The target is a transcriptional repressor from Spirochaetales.

Target sequence: MEGKERTRKRSRQREEILAVLRSTKEHPTAAMLHSAARKRIPRLSLGTVYRNLDVLEEMGLVLHIRNGNAQDRFDGDVSPHYHFVCDVCGAVLDMALPYRPELDEAATREGFRVLGHRLDFHGTCPACSKP

Starting minibinder sequence: NRRIRMRIFNRLARILRKIYNEIYDYLEDELDRGGDEEEVERKFKILDEVFDYLYAIIEEILRA

A model of the two together, with the target as the first chain:
Amino acid sequence: MEGKERTRKRSRQREEILAVLRSTKEHPTAAMLHSAARKRIPRLSLGTVYRNLDVLEEMGLVLHIRNGNAQDRFDGDVSPHYHFVCDVCGAVLDMALPYRPELDEAATREGFRVLGHRLDFHGTCPACSKP
Amino acid sequence: NRRIRMRIFNRLARILRKIYNEIYDYLEDELDRGGDEEEVERKFKILDEVFDYLYAIIEEILRA
């Protein structure tokens, strides 16, 4: 009985985190997700948010975007696409540059079993470039 | 210096997450072995409170 209730609670937590992530085009930090998800799950802990993000990443439902100059960001859109990471403000933006599947094909021709690739640009975003 | 602070923050956050996950997994195993569910849930709450507190302290000190 309680084991099934615990499983349903954890499933609801994970579903809410994913729903919040998919409701925005912003690439939130775990802290932002935590704040938003608490609107529907008031006692949700940040530790639980991070744990569920690890699970969602392992399931291929979330992209984890690491940033050496700011807190890491997460993307609920796992379709093939690229990001720009601002070195000044830490923002993560979707690139309009089309996905380049030929990169996977080139790696395959070298003999690797290719599961995909990631490409992130870094520099200064338009907002941080303004005088 | 912001780059240094964020590098330290990201490293400490990774360590804290590993500790959290190790304890979490231990508590899940205890439940699977038939442990007292009320006692284990109390320990989950303690784990969550400690994690959130330490994370907030690290975030404040490093201005992350």

All structures and effects described here come from computation, not from experiment.

D48Q, applied to this binder, yields a design predicted to bind the target more loosely. In the binder's second helix, D48 rests against target S45 and hydrogen bonds to it. The longer glutamine still touches S45 but bonds to target T48 instead, while binder F51 loses contact with target L46, G47 and Y50. The short aspartate probably lets this helix sit closer. The starting design remains the current lead.

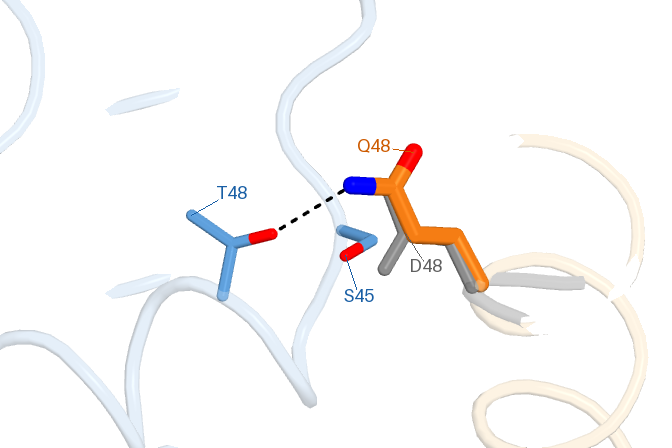
D48Q beside target S45 and T48, with the old side chain in gray, the new one in orange and the target's residues in blue. Each close-up shows one of several predicted models, with close polar atoms joined by dashes; the text goes by what most predictions agree on, which may be fewer bonds.

As a result of R2N, predicted affinity decreases. R2, at the start of the binder's first helix, hydrogen bonds to the backbone of N69 in a target loop. Asparagine makes no lasting contact, probably because it is too short to span the gap. The binder keeps R2.

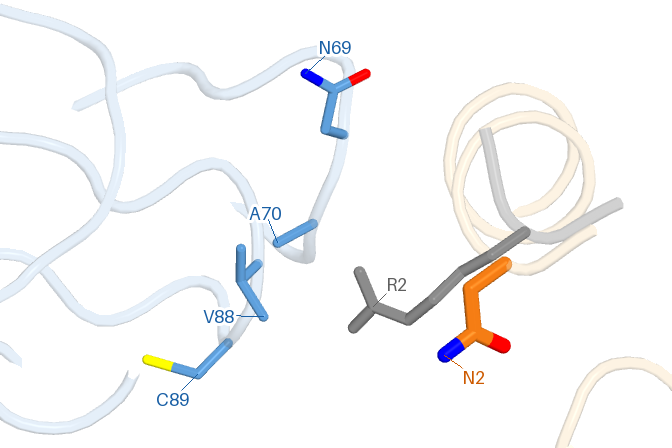
R2N, shown with target N69, A70, V88 and C89.

In the model, Y24Q appears to compromise binding. Y24, on the binder's first helix, lies against target R51 and hydrogen bonds to target R10. Glutamine retains only the R51 contact, and binder R2, Y20 and F51 also lose interactions. Tyrosine likely suits these arginines because it offers both a flat ring and a far-reaching hydroxyl. The change is dropped.

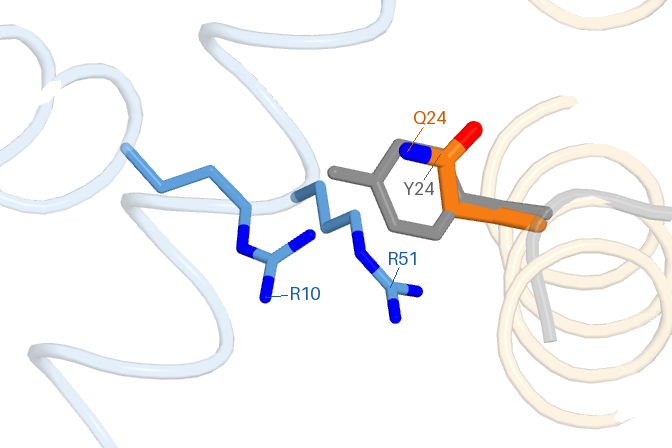
Y24Q, shown with target R10 and R51.

Applying K45R yields a tighter binder in the prediction. Neither lysine nor arginine at this second-helix position holds a contact with the target. Elsewhere, binder L62 comes to touch target Q71, while binder Y20 loses its bond to the backbone of target T48 and binder F51 parts from target L46 and G47. These mixed shifts do not explain the gain. The K45R design becomes the current lead.

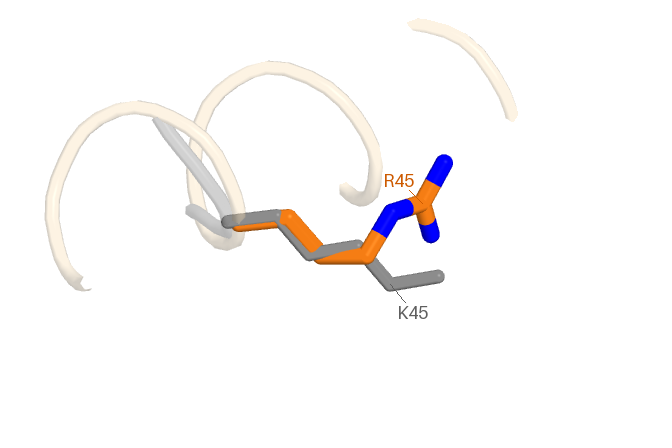
K45R, with no target residue near enough to be drawn.

As a result of D25Q, computed affinity falls sharply. Binder D25, in the first helix, forms a salt bridge with target R51, and the neutral glutamine makes no stable contact in its place. Binder N21 also loses its hydrogen bond to R51, and binder M6 and L62 leave target Q71. The aspartate's charge seems to hold R51 where other binder residues can use it too, so D25 stays.

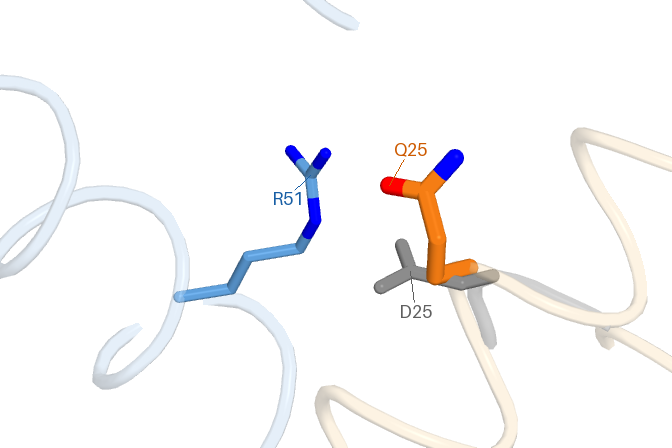
D25Q, shown with target R51.

In the calculation, L31H appears to weaken binding. Binder L31, late in the first helix, leans on target R6, and histidine does the same. The losses are elsewhere, between binder Y24 and target R10 and between binder L62 and target Q71, so the local contact offers no clear reason. The current lead is unchanged.

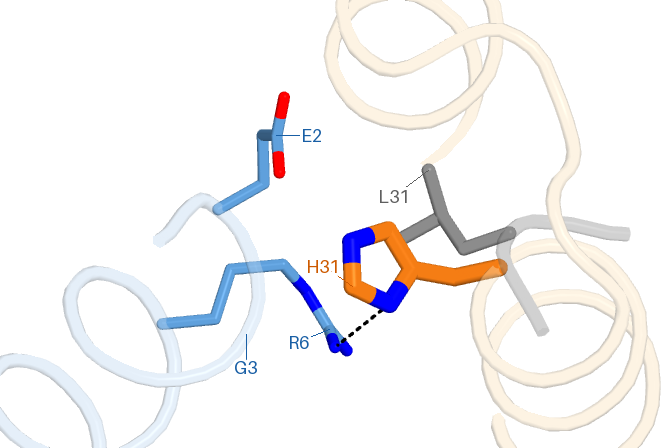
L31H, shown with target E2, G3 and R6.

Y20F, applied to the current lead, yields a much looser predicted binder. Y20, midway along the binder's first helix, fits against target G47 and R51 and hydrogen bonds to target T48. Phenylalanine lacks only the hydroxyl, yet keeps none of these contacts. The surroundings rearrange, with binder D48 bonding to target T48 and binder E28 turning from target R10 to R51. The hydroxyl apparently anchors the whole ring, and Y20 is retained.

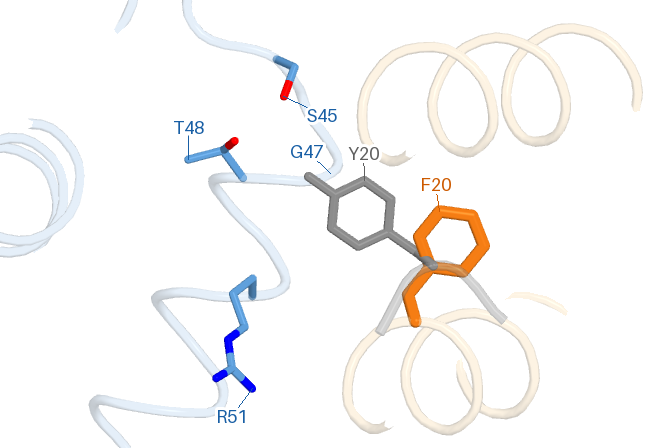
Y20F, shown with target S45, G47, T48 and R51.

With R17K, modelled affinity decreases. In the current lead, R17 of the binder's first helix lies along target Y50. Lysine keeps that contact and adds a salt bridge to target D54, while binder Y20 and F51 recover the contacts they lost with K45R. Against this, binder Y24 loses target R10 and binder L62 loses target Q71. The contacts do not account well for the outcome, and the change is not kept.

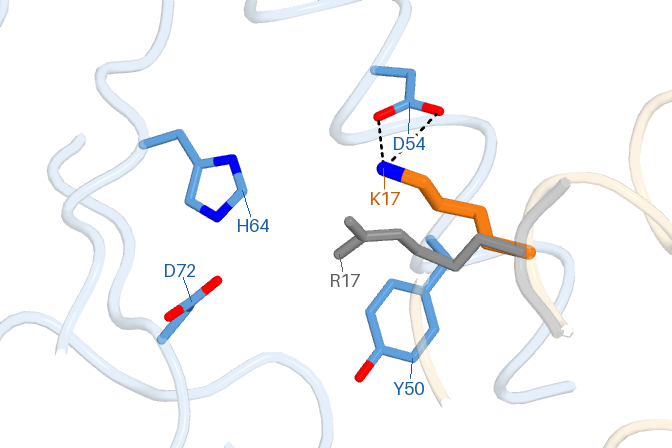
R17K, shown with target Y50, D54, H64 and D72.

According to the prediction, A13L appears to boost binding. The small alanine in the binder's first helix does not engage the target, whereas leucine reaches the ring of target Y50. Covering that aromatic surface with a nonpolar side chain is the likely benefit. Binder D32 also gains a salt bridge to target R6 and binder F51 regains target L46, although binder N21 loses its bond to target D54. The current lead now carries K45R+A13L.

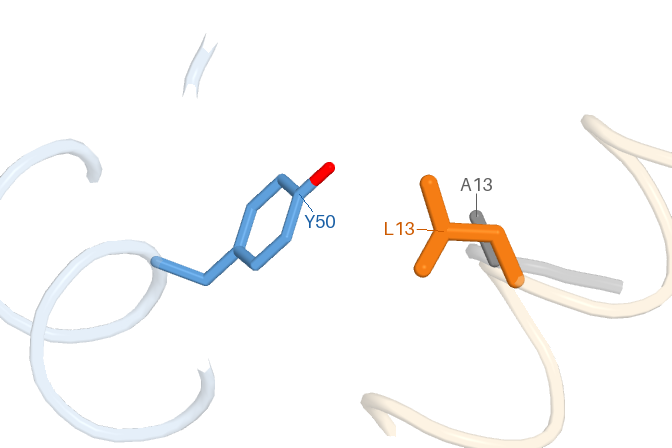
A13L, shown with target Y50.

L31H, applied to this new background, yields a binder predicted to be about equivalent to the current lead. Histidine again takes over leucine's contact with target R6. That arginine gives up binder D32 but picks up binder E41 and F44, which may compensate. The earlier penalty therefore does not look intrinsic to histidine, but with no gain, L31 stays.

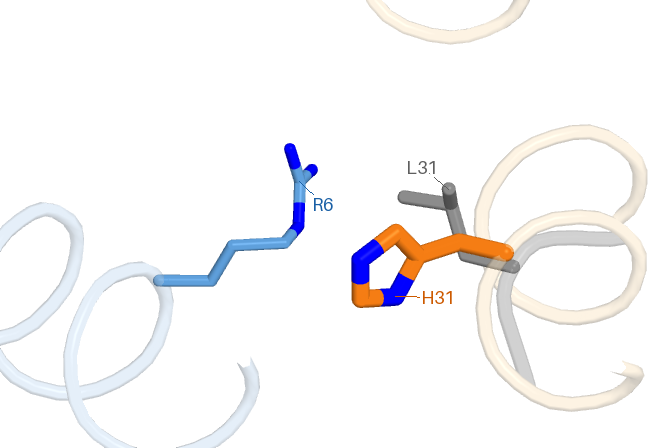
L31H, shown with target R6.

After E28Q, predicted affinity holds. E28, on the binder's first helix, forms salt bridges with target R6 and R10, whereas glutamine keeps only a hydrogen bond to R10. Binder D32 also loses target R6, while binder D52 gains contacts with target L46 and G47, perhaps offsetting the loss. Unlike the charge at binder position 25, this one seems dispensable. The current lead keeps E28.

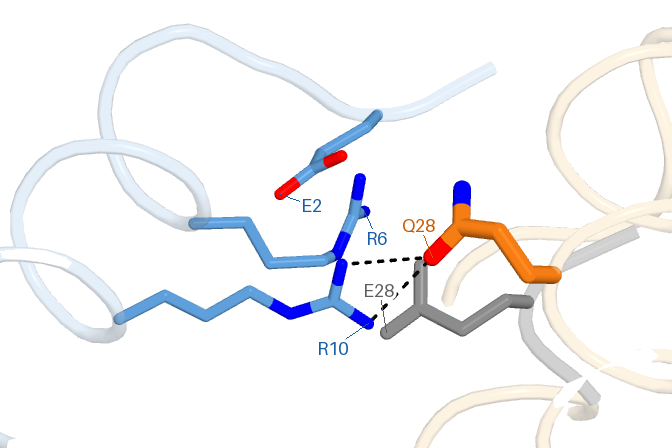
E28Q, shown with target E2, R6 and R10.

In the model, R17Q appears to be neutral for binding. In the current lead, binder R17 both touches target Y50 and forms a salt bridge with target D54. Glutamine preserves only the Y50 contact, and binder D52 loses a bond to the backbone of target L46. Arginine's salt bridge thus seems to add little net benefit. The change is not adopted.

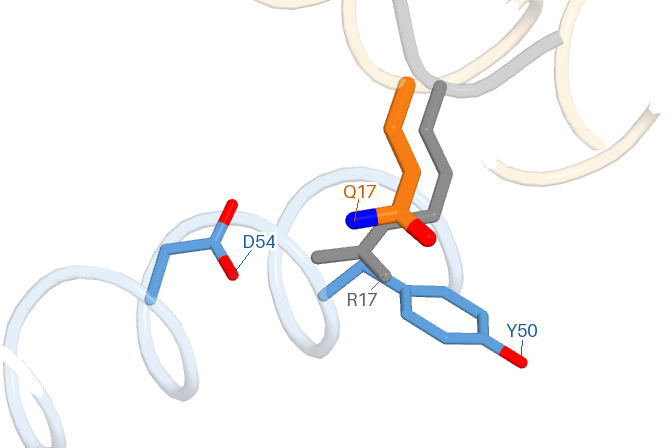
R17Q, shown with target Y50 and D54.

Applying F9L yields a binder computed to hold the target more loosely. F9, in the binder's first helix, rests on target Q71, a contact that leucine does not maintain. Binder L13 also loses target Y50, and binder F51 loses target L46 and G47. The large ring may support the neighboring nonpolar side chains as well as making its own contact. F9 stays.

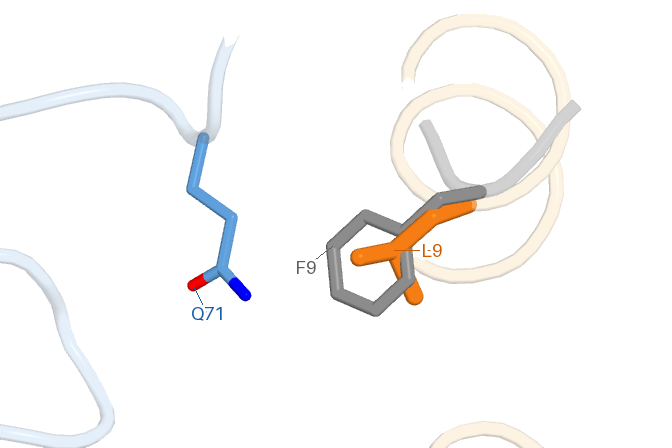
F9L, shown with target Q71.

Following E41D, modelled affinity is essentially unchanged. E41, in the binder's second helix, only grazes target K9, and the shorter aspartate has no persistent contact. There is probably little to lose at this peripheral position, and the current lead stands.

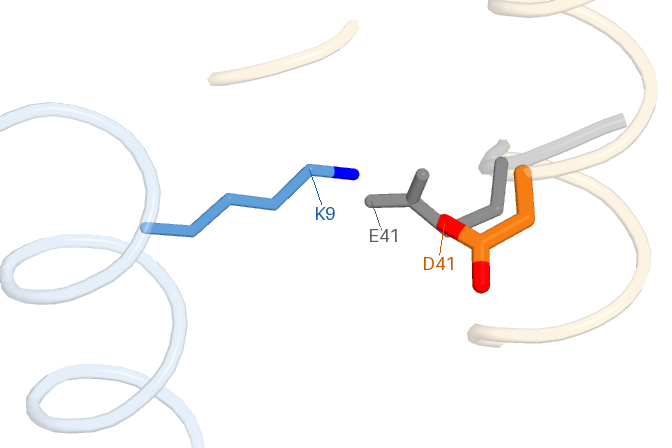
E41D, shown with target K9.

Computationally, R7E appears to have no real effect on binding. The change reverses a charge on the binder's first helix, but neither side chain engages the target. The only new contact is between binder R2 and target N69. This tolerance fits a position outside the interface, and R7 is kept.

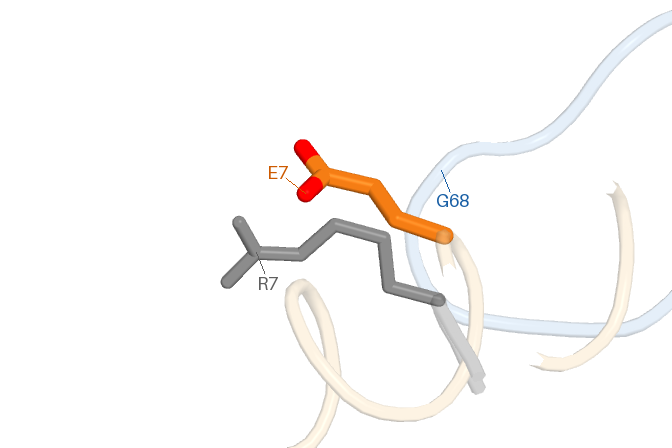
R7E, shown with target G68.

F9G, applied to the current lead, yields a far looser binder in the prediction. As with leucine, binder position 9 loses target Q71, and binder L13 and F51 lose the same contacts as before. A restored bond from binder N21 to target D54 does not make up for it. The penalty plausibly exceeds leucine's because glycine removes all side-chain bulk and also tends to destabilize helices. The change is discarded.

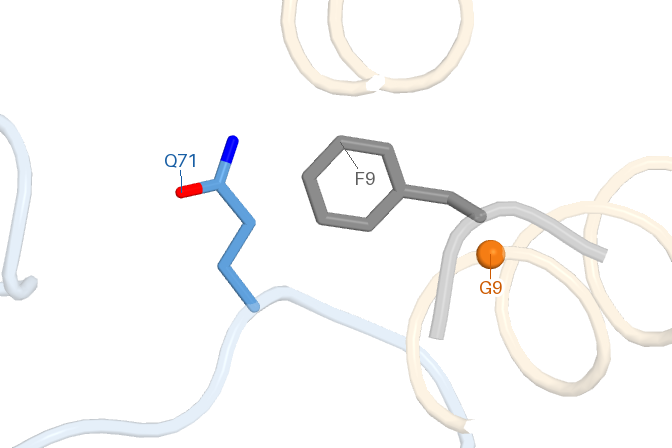
F9G, shown with target Q71.

As a result of R2W, expected affinity decreases. Tryptophan lies against target N69 and V88 but gives up arginine's hydrogen bond to the N69 backbone. Binder R3 gains a bond to the backbone of target D87, and binder D32 loses target R6. Asparagine also lacked the N69 bond, which suggests that this loop favors a long, flexible hydrogen bond donor over bulk. R2 remains.

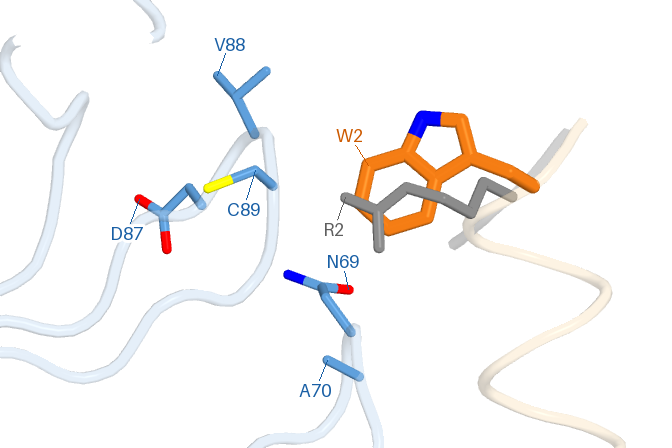
R2W, shown with target N69, A70, D87, V88 and C89.

In the prediction, L31F appears to leave binding as it is. Phenylalanine keeps leucine's contact with target R6 and also reaches target G3. As with histidine on this background, R6 trades binder D32 for binder E41 and F44. This edge of the interface seems to accept several sizable side chains without rewarding the larger ones, and L31 is retained.

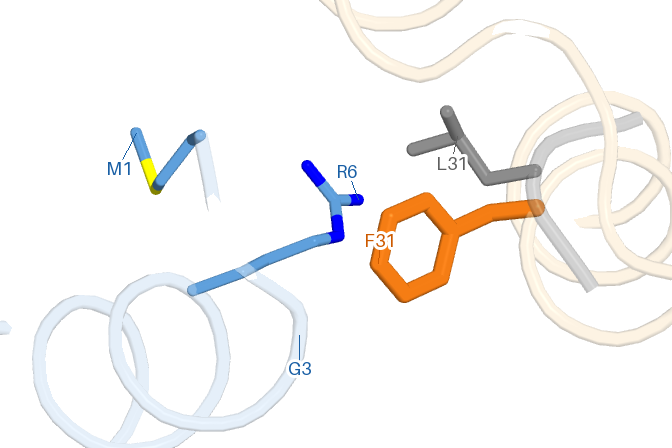
L31F, shown with target M1, G3 and R6.

R17K, applied now that L13 is in place, yields a binder predicted to be tighter. Like arginine, lysine touches target Y50 and forms a salt bridge with target D54. Farther along the helix, binder R2 gains contact with target N69 and binder M6 with target G68. The same change was unfavorable before A13L, so the slimmer lysine may fit better with leucine also at Y50, though the contacts do not establish this. The change is carried forward.

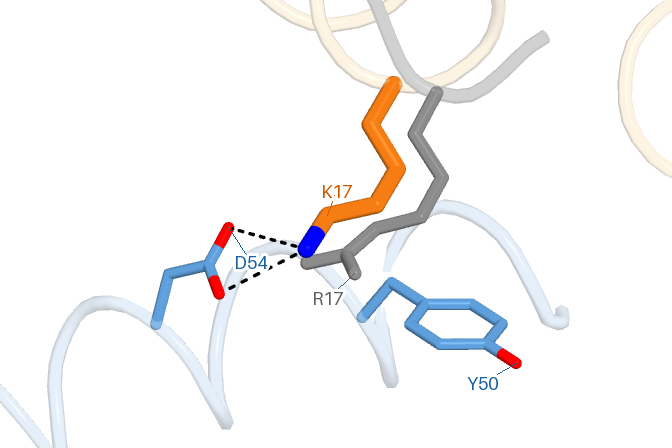
R17K, shown with target Y50 and D54.

The best design overall is K45R+A13L+R17K. It is predicted to bind far better than the starting design, and its interface is modelled with confidence.

Final sequence: NRRIRMRIFNRLLRILKKIYNEIYDYLEDELDRGGDEEEVERKFRILDEVFDYLYAIIEEILRA

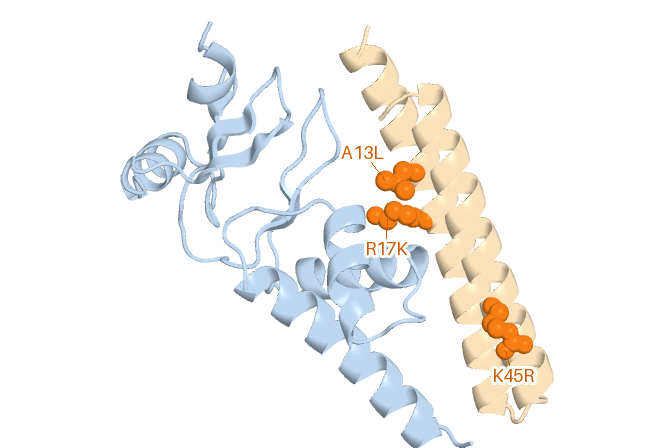
The whole final complex, with the target in pale blue, the binder in pale orange and the side chains that differ from the start as orange spheres.

The predictions favor a binder that grips the target helix running from L46 to D54. The strongest preferences there are a tyrosine at binder position 20, whose hydroxyl bonds to target T48, and an acidic residue at binder position 25, paired with target R51. Binder Y24 adds a ring against R51, and the short binder D48 suits target S45. Target Y50 favors nonpolar cover, supplied by binder L13 alongside F51 and Y55, although those aromatic residues were never varied. Lysine at binder position 17 is favored only with L13 present.

At the target loop around N69 and Q71, the predictions favor a large aromatic residue at binder position 9 and an arginine at binder position 2 that can reach the backbone. Binder R45 is also favored, for reasons its contacts do not reveal. Binder positions 7, 28 and 41 tolerate the changes tried, as does 31 once L13 is present. The changes to avoid, by these calculations, are removing the hydroxyl of binder Y20, neutralizing D25, shrinking F9, putting glutamine in place of Y24 or D48, and trading the backbone hydrogen bond of R2 for a shorter or bulkier side chain.